# Fitting a nanobody to the aromatic surface of an SH3 domain

Exposed tryptophans and tyrosines, interspersed with glutamates, pose a double problem: a binder must cover broad, oily rings while giving nearby polar groups partners to replace the water they lose. Here that surface belongs to a bacterial variant SH3 domain protein, and the binder is a nanobody.

Target sequence: MKTWKAITSHTTAYKNPIQLSKGEIVKLGNLAPEENWKDWIWAENDNQLGGWVPVQIIENLEDGKQALILENYSAKELDITKDELVIKIKSLNGWSWVRKISNNDEGWLPDEVLEIDINI

Starting nanobody: QLQLVESGGGLVQAGGSMRLSCAASGSISGYPMGWHRQAPGKQRELVAAIHGDYTNYDDSVKGRFTISRDNTKNTVYLQMNSLKVEDTAVYYCARLWGPSFTYEYWGQGTQVTVSS

Predicted structure:
Amino acid sequence: MKTWKAITSHTTAYKNPIQLSKGEIVKLGNLAPEENWKDWIWAENDNQLGGWVPVQIIENLEDGKQALILENYSAKELDITKDELVIKIKSLNGWSWVRKISNNDEGWLPDEVLEIDINI
Amino acid sequence: QLQLVESGGGLVQAGGSMRLSCAASGSISGYPMGWHRQAPGKQRELVAAIHGDYTNYDDSVKGRFTISRDNTKNTVYLQMNSLKVEDTAVYYCARLWGPSFTYEYWGQGTQVTVSS
């Protein structure tokens, strides 16, 4: 099991990350405009919340405007400060869902804020 | 890299209106954009976000503030009506990214001061 270290801080200012359940139907928007953000697609739930969702967890419906959510998903991003340690749980499309070792808090971080910790 | 410059702040009496502008040095088309504010001694908070037809507002400003954008001018606006003393803060424009709209592109901010 590899440990990763934050090489810079990451701080979220958004209070209401979108939460999606397996089997939920969402409204789709466009793919992200940057090449390094590829494979994220805009989705909106029935509560007027929007967020980016990995394309791997959706199945487009025939109307081309909606999708079925294939697994539970949270858009929560993790607050972290430089030198904090995490475990990567999964990685998708340039982001990793991680767990802080210090308090078990979880969320997404961009891969560029992490480096593998080889000082074990 | 992308630079964002806020303008339009100043002193206004409670109940008044003010419009903030955010000029981007490059294209913001296709990106979620947001206005944040930071009052003295408080953490920076998202006030409004816009992406295409999607808008989202903090409950404290719903019905009073309107975010809009003009992609041909690479500019985002915040129309603030019915201003209250508690709206006093430095207002920052940001390009939002990440699953829940957190990102590091910020301007230097513009001060809004609401007097009673």

Every structure and binding outcome here comes from computation rather than experiment. Numbering is sequential along each chain, not an antibody scheme. Each mutant is built from and compared with the working design, the best so far.

## Mutant 1: W97I

For binding to the target, W97I is predicted to be detrimental. In the binder's CDR3 loop, W97 rests against target W37 and W95. With isoleucine, no reliable pose emerges, suggesting that a branched aliphatic group substitutes poorly for a flat ring here.

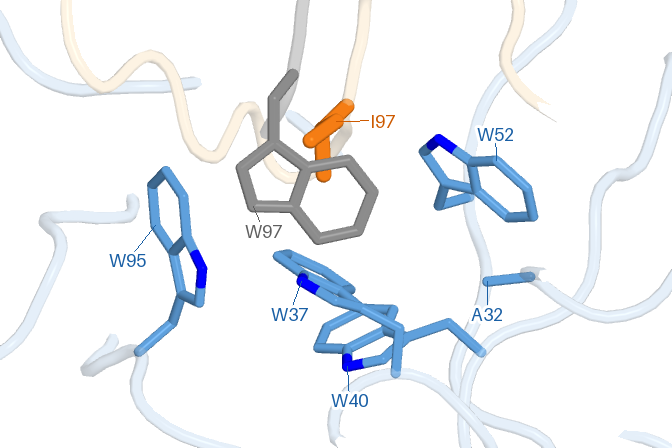
W97I, with the old side chain gray, the new one orange, and target residues including W37 and W95 blue. Only one of the repeated predictions is pictured each time, with dashes for its possible hydrogen bonds; the discussion ignores those that don't recur across predictions.

## Mutant 2: G98P

Grafting G98P onto the working design greatly loosens its predicted grip. G98 in CDR3 only grazes target W52, E77 and W95, yet the proline mutant cannot be placed with confidence. The loop may need a backbone shape that proline forbids.

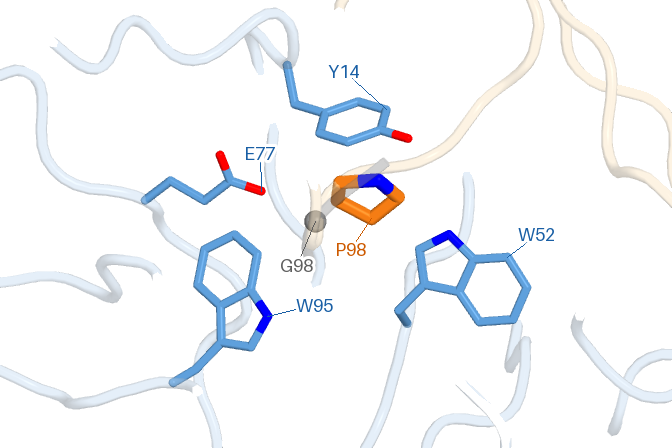
G98P beside target W52, E77 and W95.

## Mutant 3: Y54W and N56L

The Y54W and N56L pair seems to help predicted binding, and both enter the working design. In CDR2, W54 covers target W42, E44, L49 and G50 as tyrosine did, but its hydrogen bond goes to the backbone of target Q48 instead of G50. L56 settles against target Y14, which asparagine only brushed.

Added nonpolar contact may outweigh the loss of a salt bridge between binder D58 and target K15, though neither substitution can be credited alone.

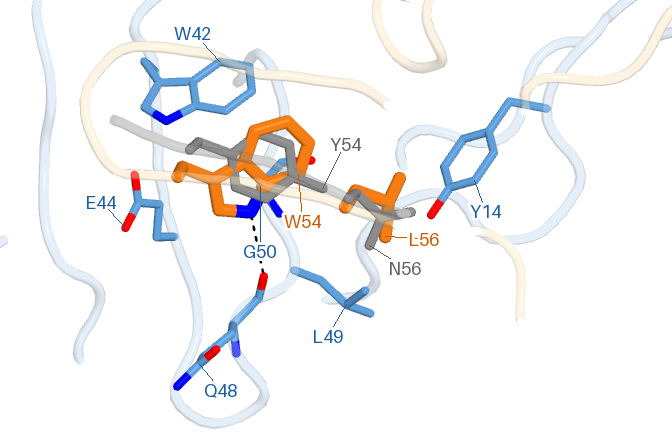
Y54W and N56L with target Y14, W42, Q48 and G50.

## Mutant 4: W97F

W97F likely favors complex formation in the model, and it is carried forward. In the working design, W97 now lies among target A32, W37, W40 and W52, and phenylalanine keeps those neighbors. Elsewhere, binder H51 and the backbone of binder G30 gain hydrogen bonds to target N30. A smaller ring may preserve aromatic packing while letting the other loops seat more closely.

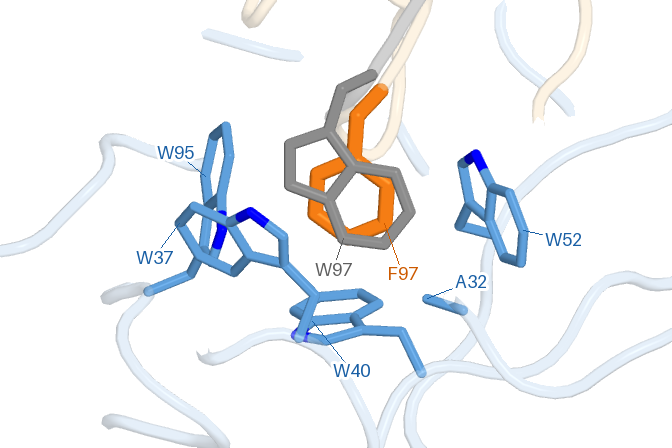
W97F among target A32, W37, W40 and W52.

## Mutant 5: S100H and T102I

S100H with T102I leaves the nanobody a much weaker predicted binder. In CDR3, S100 hydrogen-bonds to target A75 and E77, while T102 bonds to target E77 and touches H10 and T12. The mutant has no dependable pose. Histidine may crowd this polar network and isoleucine removes a hydroxyl, but their effects cannot be separated.

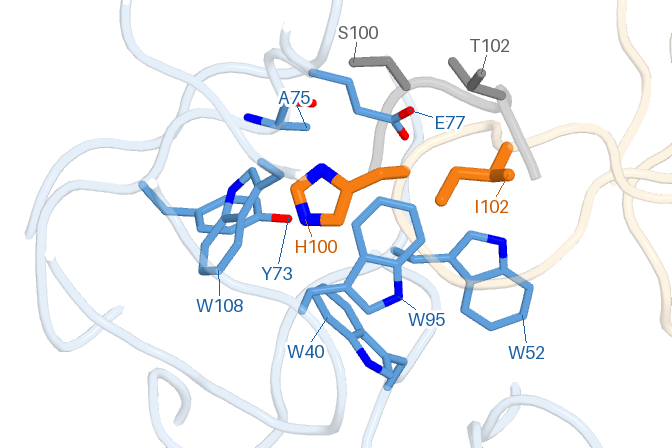
S100H and T102I laid onto the earlier design's pose, near target A75, E77 and W95.

## Mutant 6: H51Y and S100H

By the model's reckoning, the H51Y and S100H mutant binds far more weakly than the working design. In CDR2, Y51 still meets target W42 but lacks histidine's hydrogen bond to target N30. Binder H100 retains a bond to the target's A75 backbone and reaches W95 and W108, yet no longer hydrogen-bonds to E77. The added ring contacts apparently cannot repay the lost polar ones.

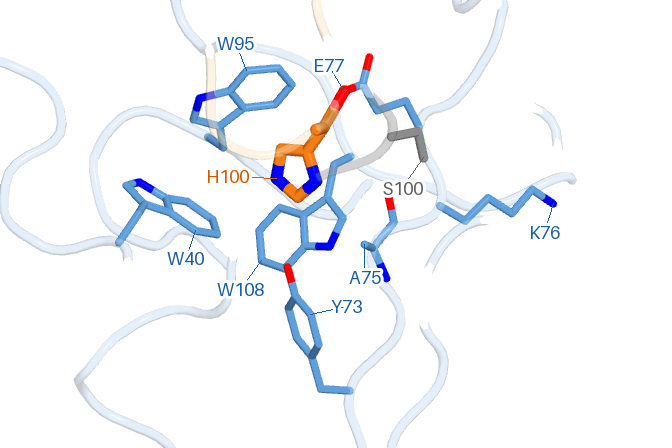
S100H with target A75, E77, W95 and W108.

## Mutant 7: S100I and F101Y

Together, S100I and F101Y are strongly detrimental to computed binding. Isoleucine lacks the hydroxyl that S100 offers the target backbone, while tyrosine adds one to a CDR3 ring lying against target Y14 and W42. Either could be a mismatch, and without a trustworthy pose the cause stays open.

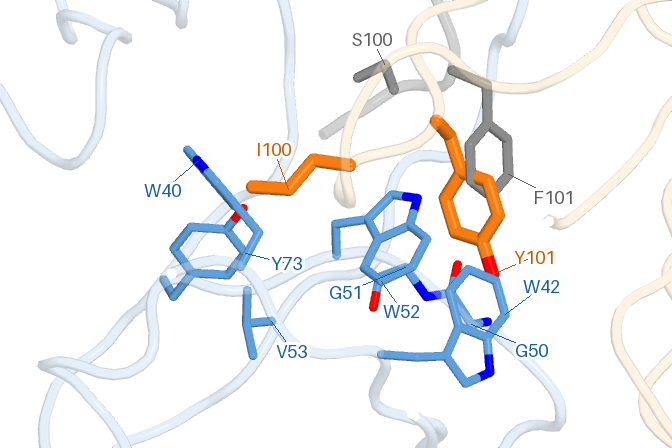
S100I and F101Y laid onto the earlier design's pose, with target W40, W42 and W52.

## Mutant 8: P32R and F101Y

Adding P32R and F101Y to the working design sharply loosens its modelled grip. In CDR1, P32 sits against target W42 and W52. Arginine leaves W42, reaches target P33 and W37, and forms a salt bridge with E34. Binder Y101 keeps its aromatic neighbors and hydrogen-bonds to target W52.

However, binder G30 and H51 lose their bonds to target N30, and binder Y31 leaves target P33. Attractive new contacts may cost more than they return when they displace existing ones.

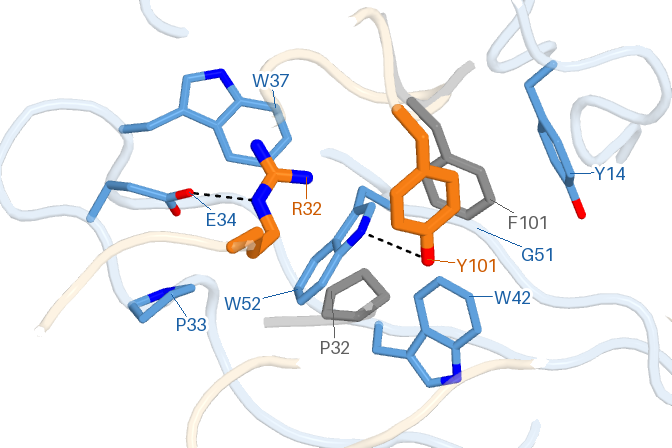
P32R and F101Y with target Y14, E34, W42 and W52.

## Mutant 9: G98T and P99K

The G98T and P99K pair seems to hurt predicted binding badly. P99 in CDR3 nests among target W40, A75, E77, W95 and W108, the kind of aromatic cradle that suits a proline ring. No convincing pose is found for the mutant. Lysine probably fits that cradle poorly, and threonine may also strain the loop at position 98.

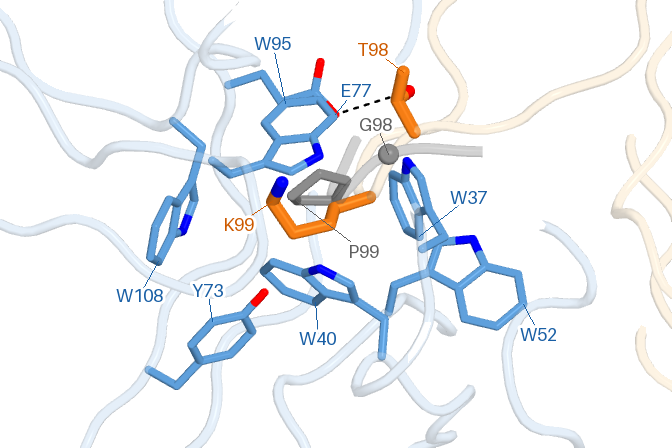
G98T and P99K with target W40, E77, W95 and W108.

## Mutant 10: F97M and G98V

F97M with G98V is expected to strongly disfavor complex formation. Methionine largely withdraws from the patch that F97 occupies, formed by target A32, W37, W40 and W52. Binder V98 takes over part of it and makes a backbone hydrogen bond to target W37, but the bonds to target N30 disappear. CDR3 appears to rearrange, with valine a poor stand-in for the ring.

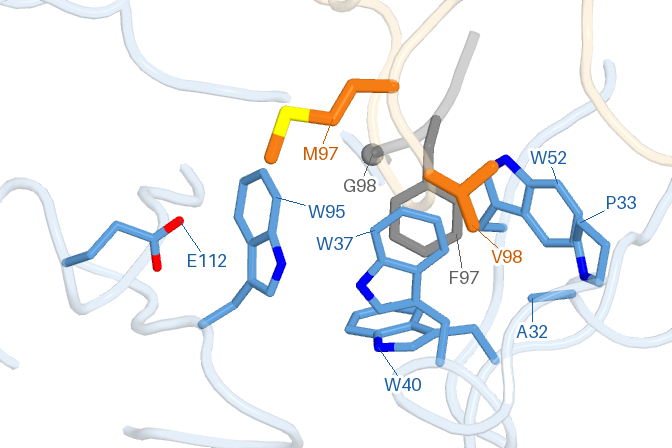
F97M and G98V with target A32, W37, W40 and W52.

## Mutant 11: G98M and T102S

G98M with T102S leaves the nanobody a weaker binder in the prediction. M98 gains contact with target W52, while S102 loses threonine's bond to target E77 and only skims H10. Between them, binder P99 slips off target E77 and binder S100 loses a bond to the target's A75 backbone. A side chain at position 98 may disturb the loop, although the serine could contribute.

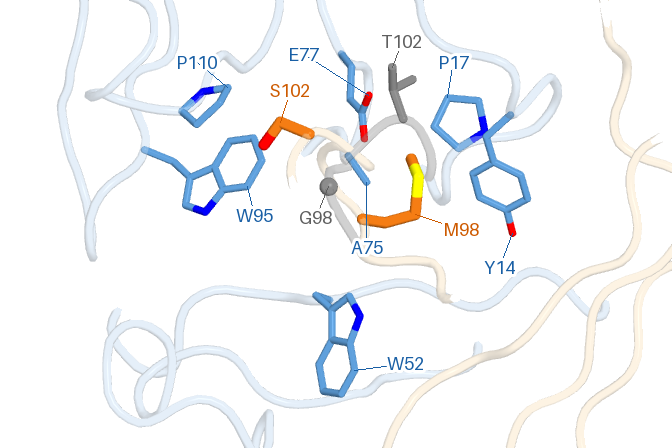
G98M and T102S near target W52, A75 and E77, with the old binder laid onto the new pose.

## Mutant 12: P32L and T102S

By the model's reckoning, the P32L and T102S mutant is a far stronger binder, and it becomes the working design. L32 meets target W42 and W52, as proline did. S102 keeps the hydrogen bond to target E77 while giving up H10 and T12.

Elsewhere, the backbone of binder L96 gains a bond to target W52, and binder R95 lies against target E34. Binder H51 switches its bond to the backbone of target N30, while binder G30 and L46 lose backbone bonds. Leucine may fit the tryptophans more snugly, but the gain belongs to the pair.

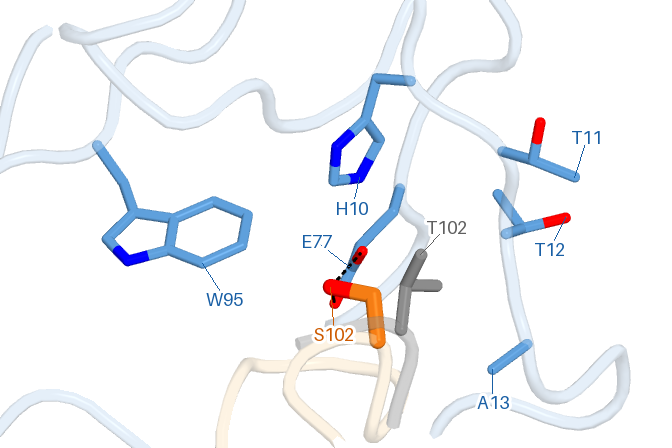
T102S with target H10, T12 and E77.

## Mutant 13: F97W and S100R

For predicted binding, F97W with S100R is highly detrimental. F97 now contacts target A32, P33, E34, W37 and W52, and binder S100 still bonds to target A75 and E77. The mutant cannot be positioned reliably. Tryptophan has already fared worse than phenylalanine at 97, and arginine is probably too long for serine's close-range role, despite the nearby negative charge.

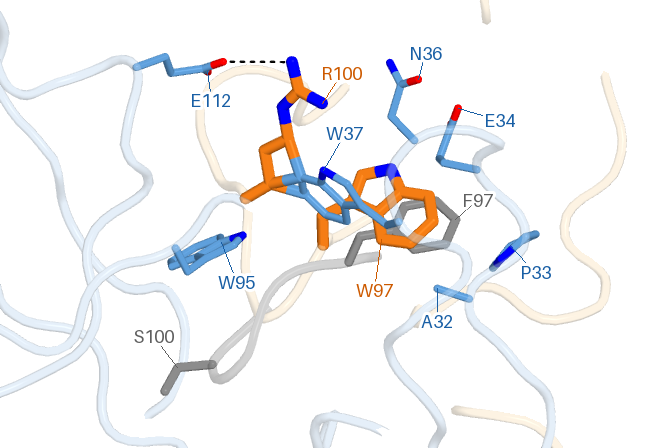
F97W and S100R with target A32, E34, W37 and W95.

## Mutant 14: L32F

Introducing L32F greatly loosens the working design's computed grip. Leucine spans target W42 and W52, whereas phenylalanine reaches only W52. The pose shifts, binder Y31 loses its bond to target E34, and binder H51 loses its bond to target N30 and its packing against W42. Since both side chains are nonpolar, size or shape is the likely problem.

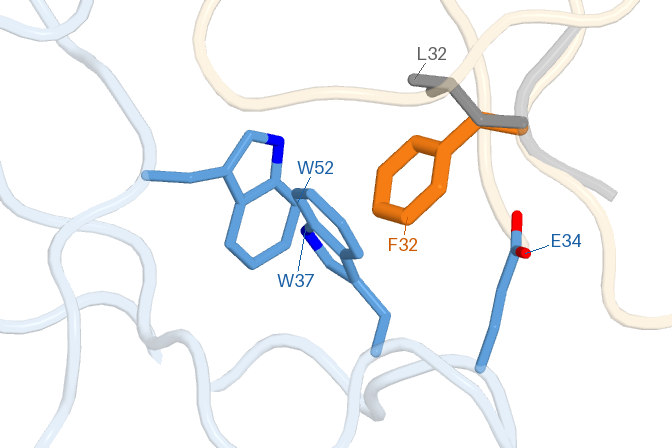
L32F near target E34, W37 and W52, with the old binder laid onto the new pose.

## Mutant 15: H51G

The H51G substitution seems to hurt modelled binding severely. Histidine bonds to the backbone of target N30 and leans on W42, whereas glycine makes no lasting contact. The nanobody shifts, pulling its Y31 off target P33 and E34 and its L32 off target W42. This suggests that H51 also helps hold CDR1 in place on the target.

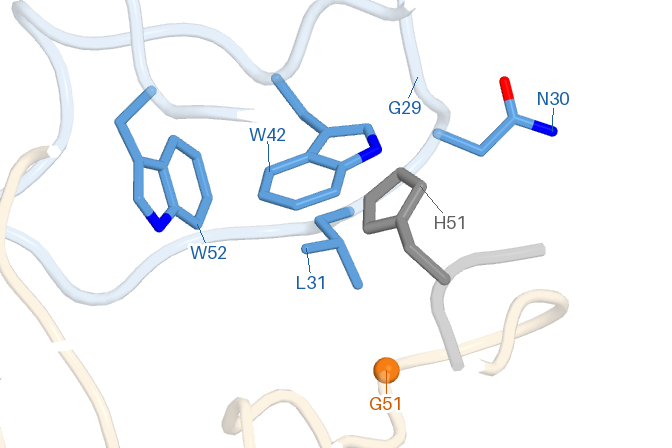
H51G with target N30, W42 and W52.

## Mutant 16: G30S and L32F

G30S with L32F is predicted to heavily disfavor complex formation. Binder position 30 stays at the fringe of the interface with either residue. F32 touches target P33 and W52 but abandons W42. Again the pose shifts, and binder Y31 and H51 lose their hydrogen bonds. The resemblance to L32F alone suggests that serine cannot offset the phenylalanine.

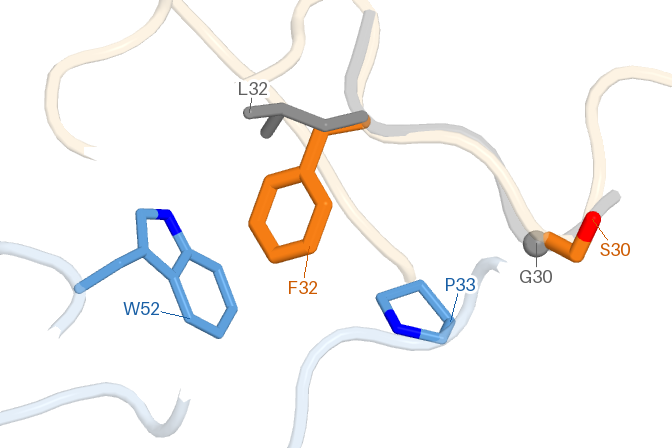
G30S and L32F near target P33 and W52, with the old binder laid onto the new pose.

## Mutant 17: F101M and S102T

F101M with S102T leaves a much weaker binder in the model. F101 lies against target Y14, W42, G51 and W52, of which methionine retains only Y14. Binder T102 keeps the bond to target E77 and adds contact with T12, but binder H51 and L96 lose their bonds to target N30 and W52. The missing ring is a plausible cause, though it is not tested alone.

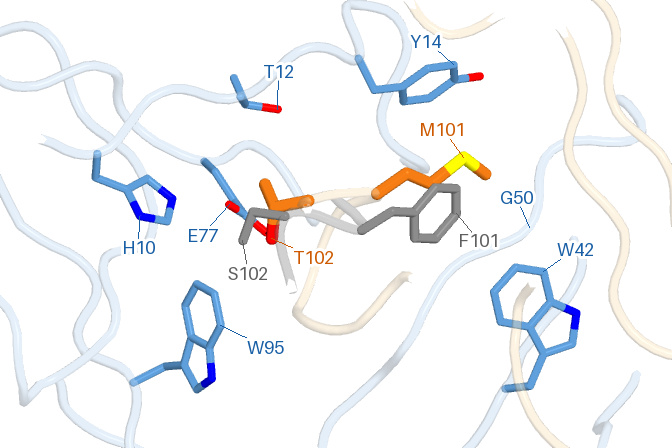
F101M and S102T with target T12, Y14, W42 and E77.

## Mutant 18: W54N and F97I

The model rates the W54N and F97I mutant a far weaker binder than the working design. W54N removes the ring covering target W42, E44, L49 and G50, and F97I removes the one against target W37 and W52. No credible pose remains, plausibly because CDR2 and CDR3 both lose aromatic surface.

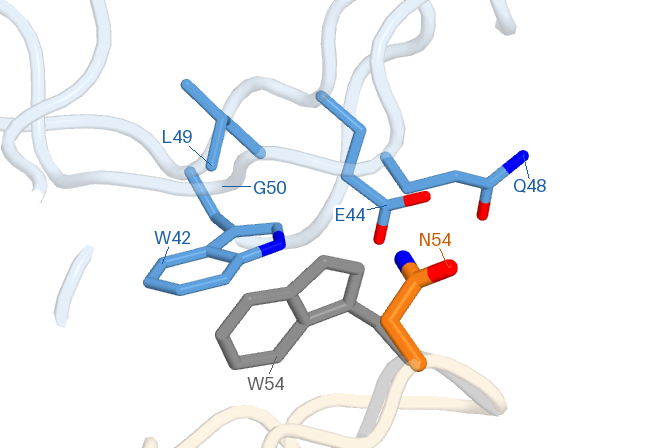
W54N laid onto the earlier design's pose, with target W42, E44, L49 and G50.

## The design with P32L, Y54W, N56L, W97F and T102S

Mutant 12 is the best overall. Its interface is modelled with confidence, and it is predicted to bind far better than the starting nanobody.

Final sequence: QLQLVESGGGLVQAGGSMRLSCAASGSISGYLMGWHRQAPGKQRELVAAIHGDWTLYDDSVKGRFTISRDNTKNTVYLQMNSLKVEDTAVYYCARLFGPSFSYEYWGQGTQVTVSS

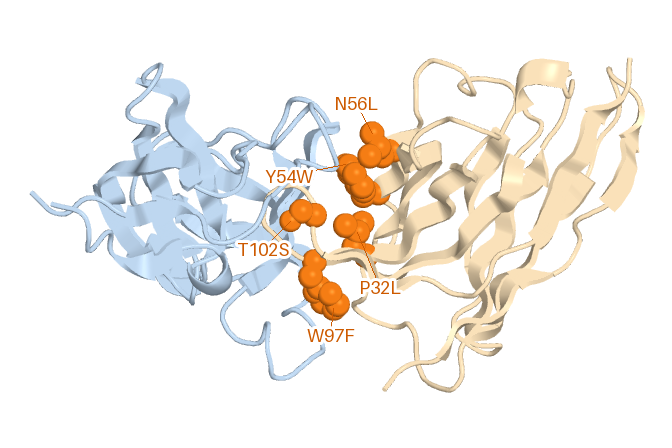
The final complex, with the target pale blue, the binder pale orange, and side chains that differ from the start as orange spheres.

## What this target wants from a binder

The predictions favor nonpolar side chains matched in shape to the target's rings. In CDR3, that means phenylalanine at 97 against target W37 and W52, proline at 99 among target W40, W95 and W108, and phenylalanine at 101 against target Y14 and W42. Binder L32, W54 and L56 extend this cover, although each arrives as part of a pair.

The favored polar anchors are binder H51, bonded to the target's N30 backbone, and small hydroxyl side chains at 100 and 102, facing target A75 and E77. Binder Y31 and R95 engage target E34, and binder Y103 meets target W37, W95, P110 and E112, but alternatives at these positions are untested.

The predictions disfavor isoleucine at 97, phenylalanine at 32, glycine at 51 and proline at 98. Evidence from pairs also argues against other replacements for G98, lysine at 99, bulk at 100, and tyrosine or methionine at 101. Overall, they favor covering the target's rings while keeping the hydrogen bonds to its N30, A75 and E77.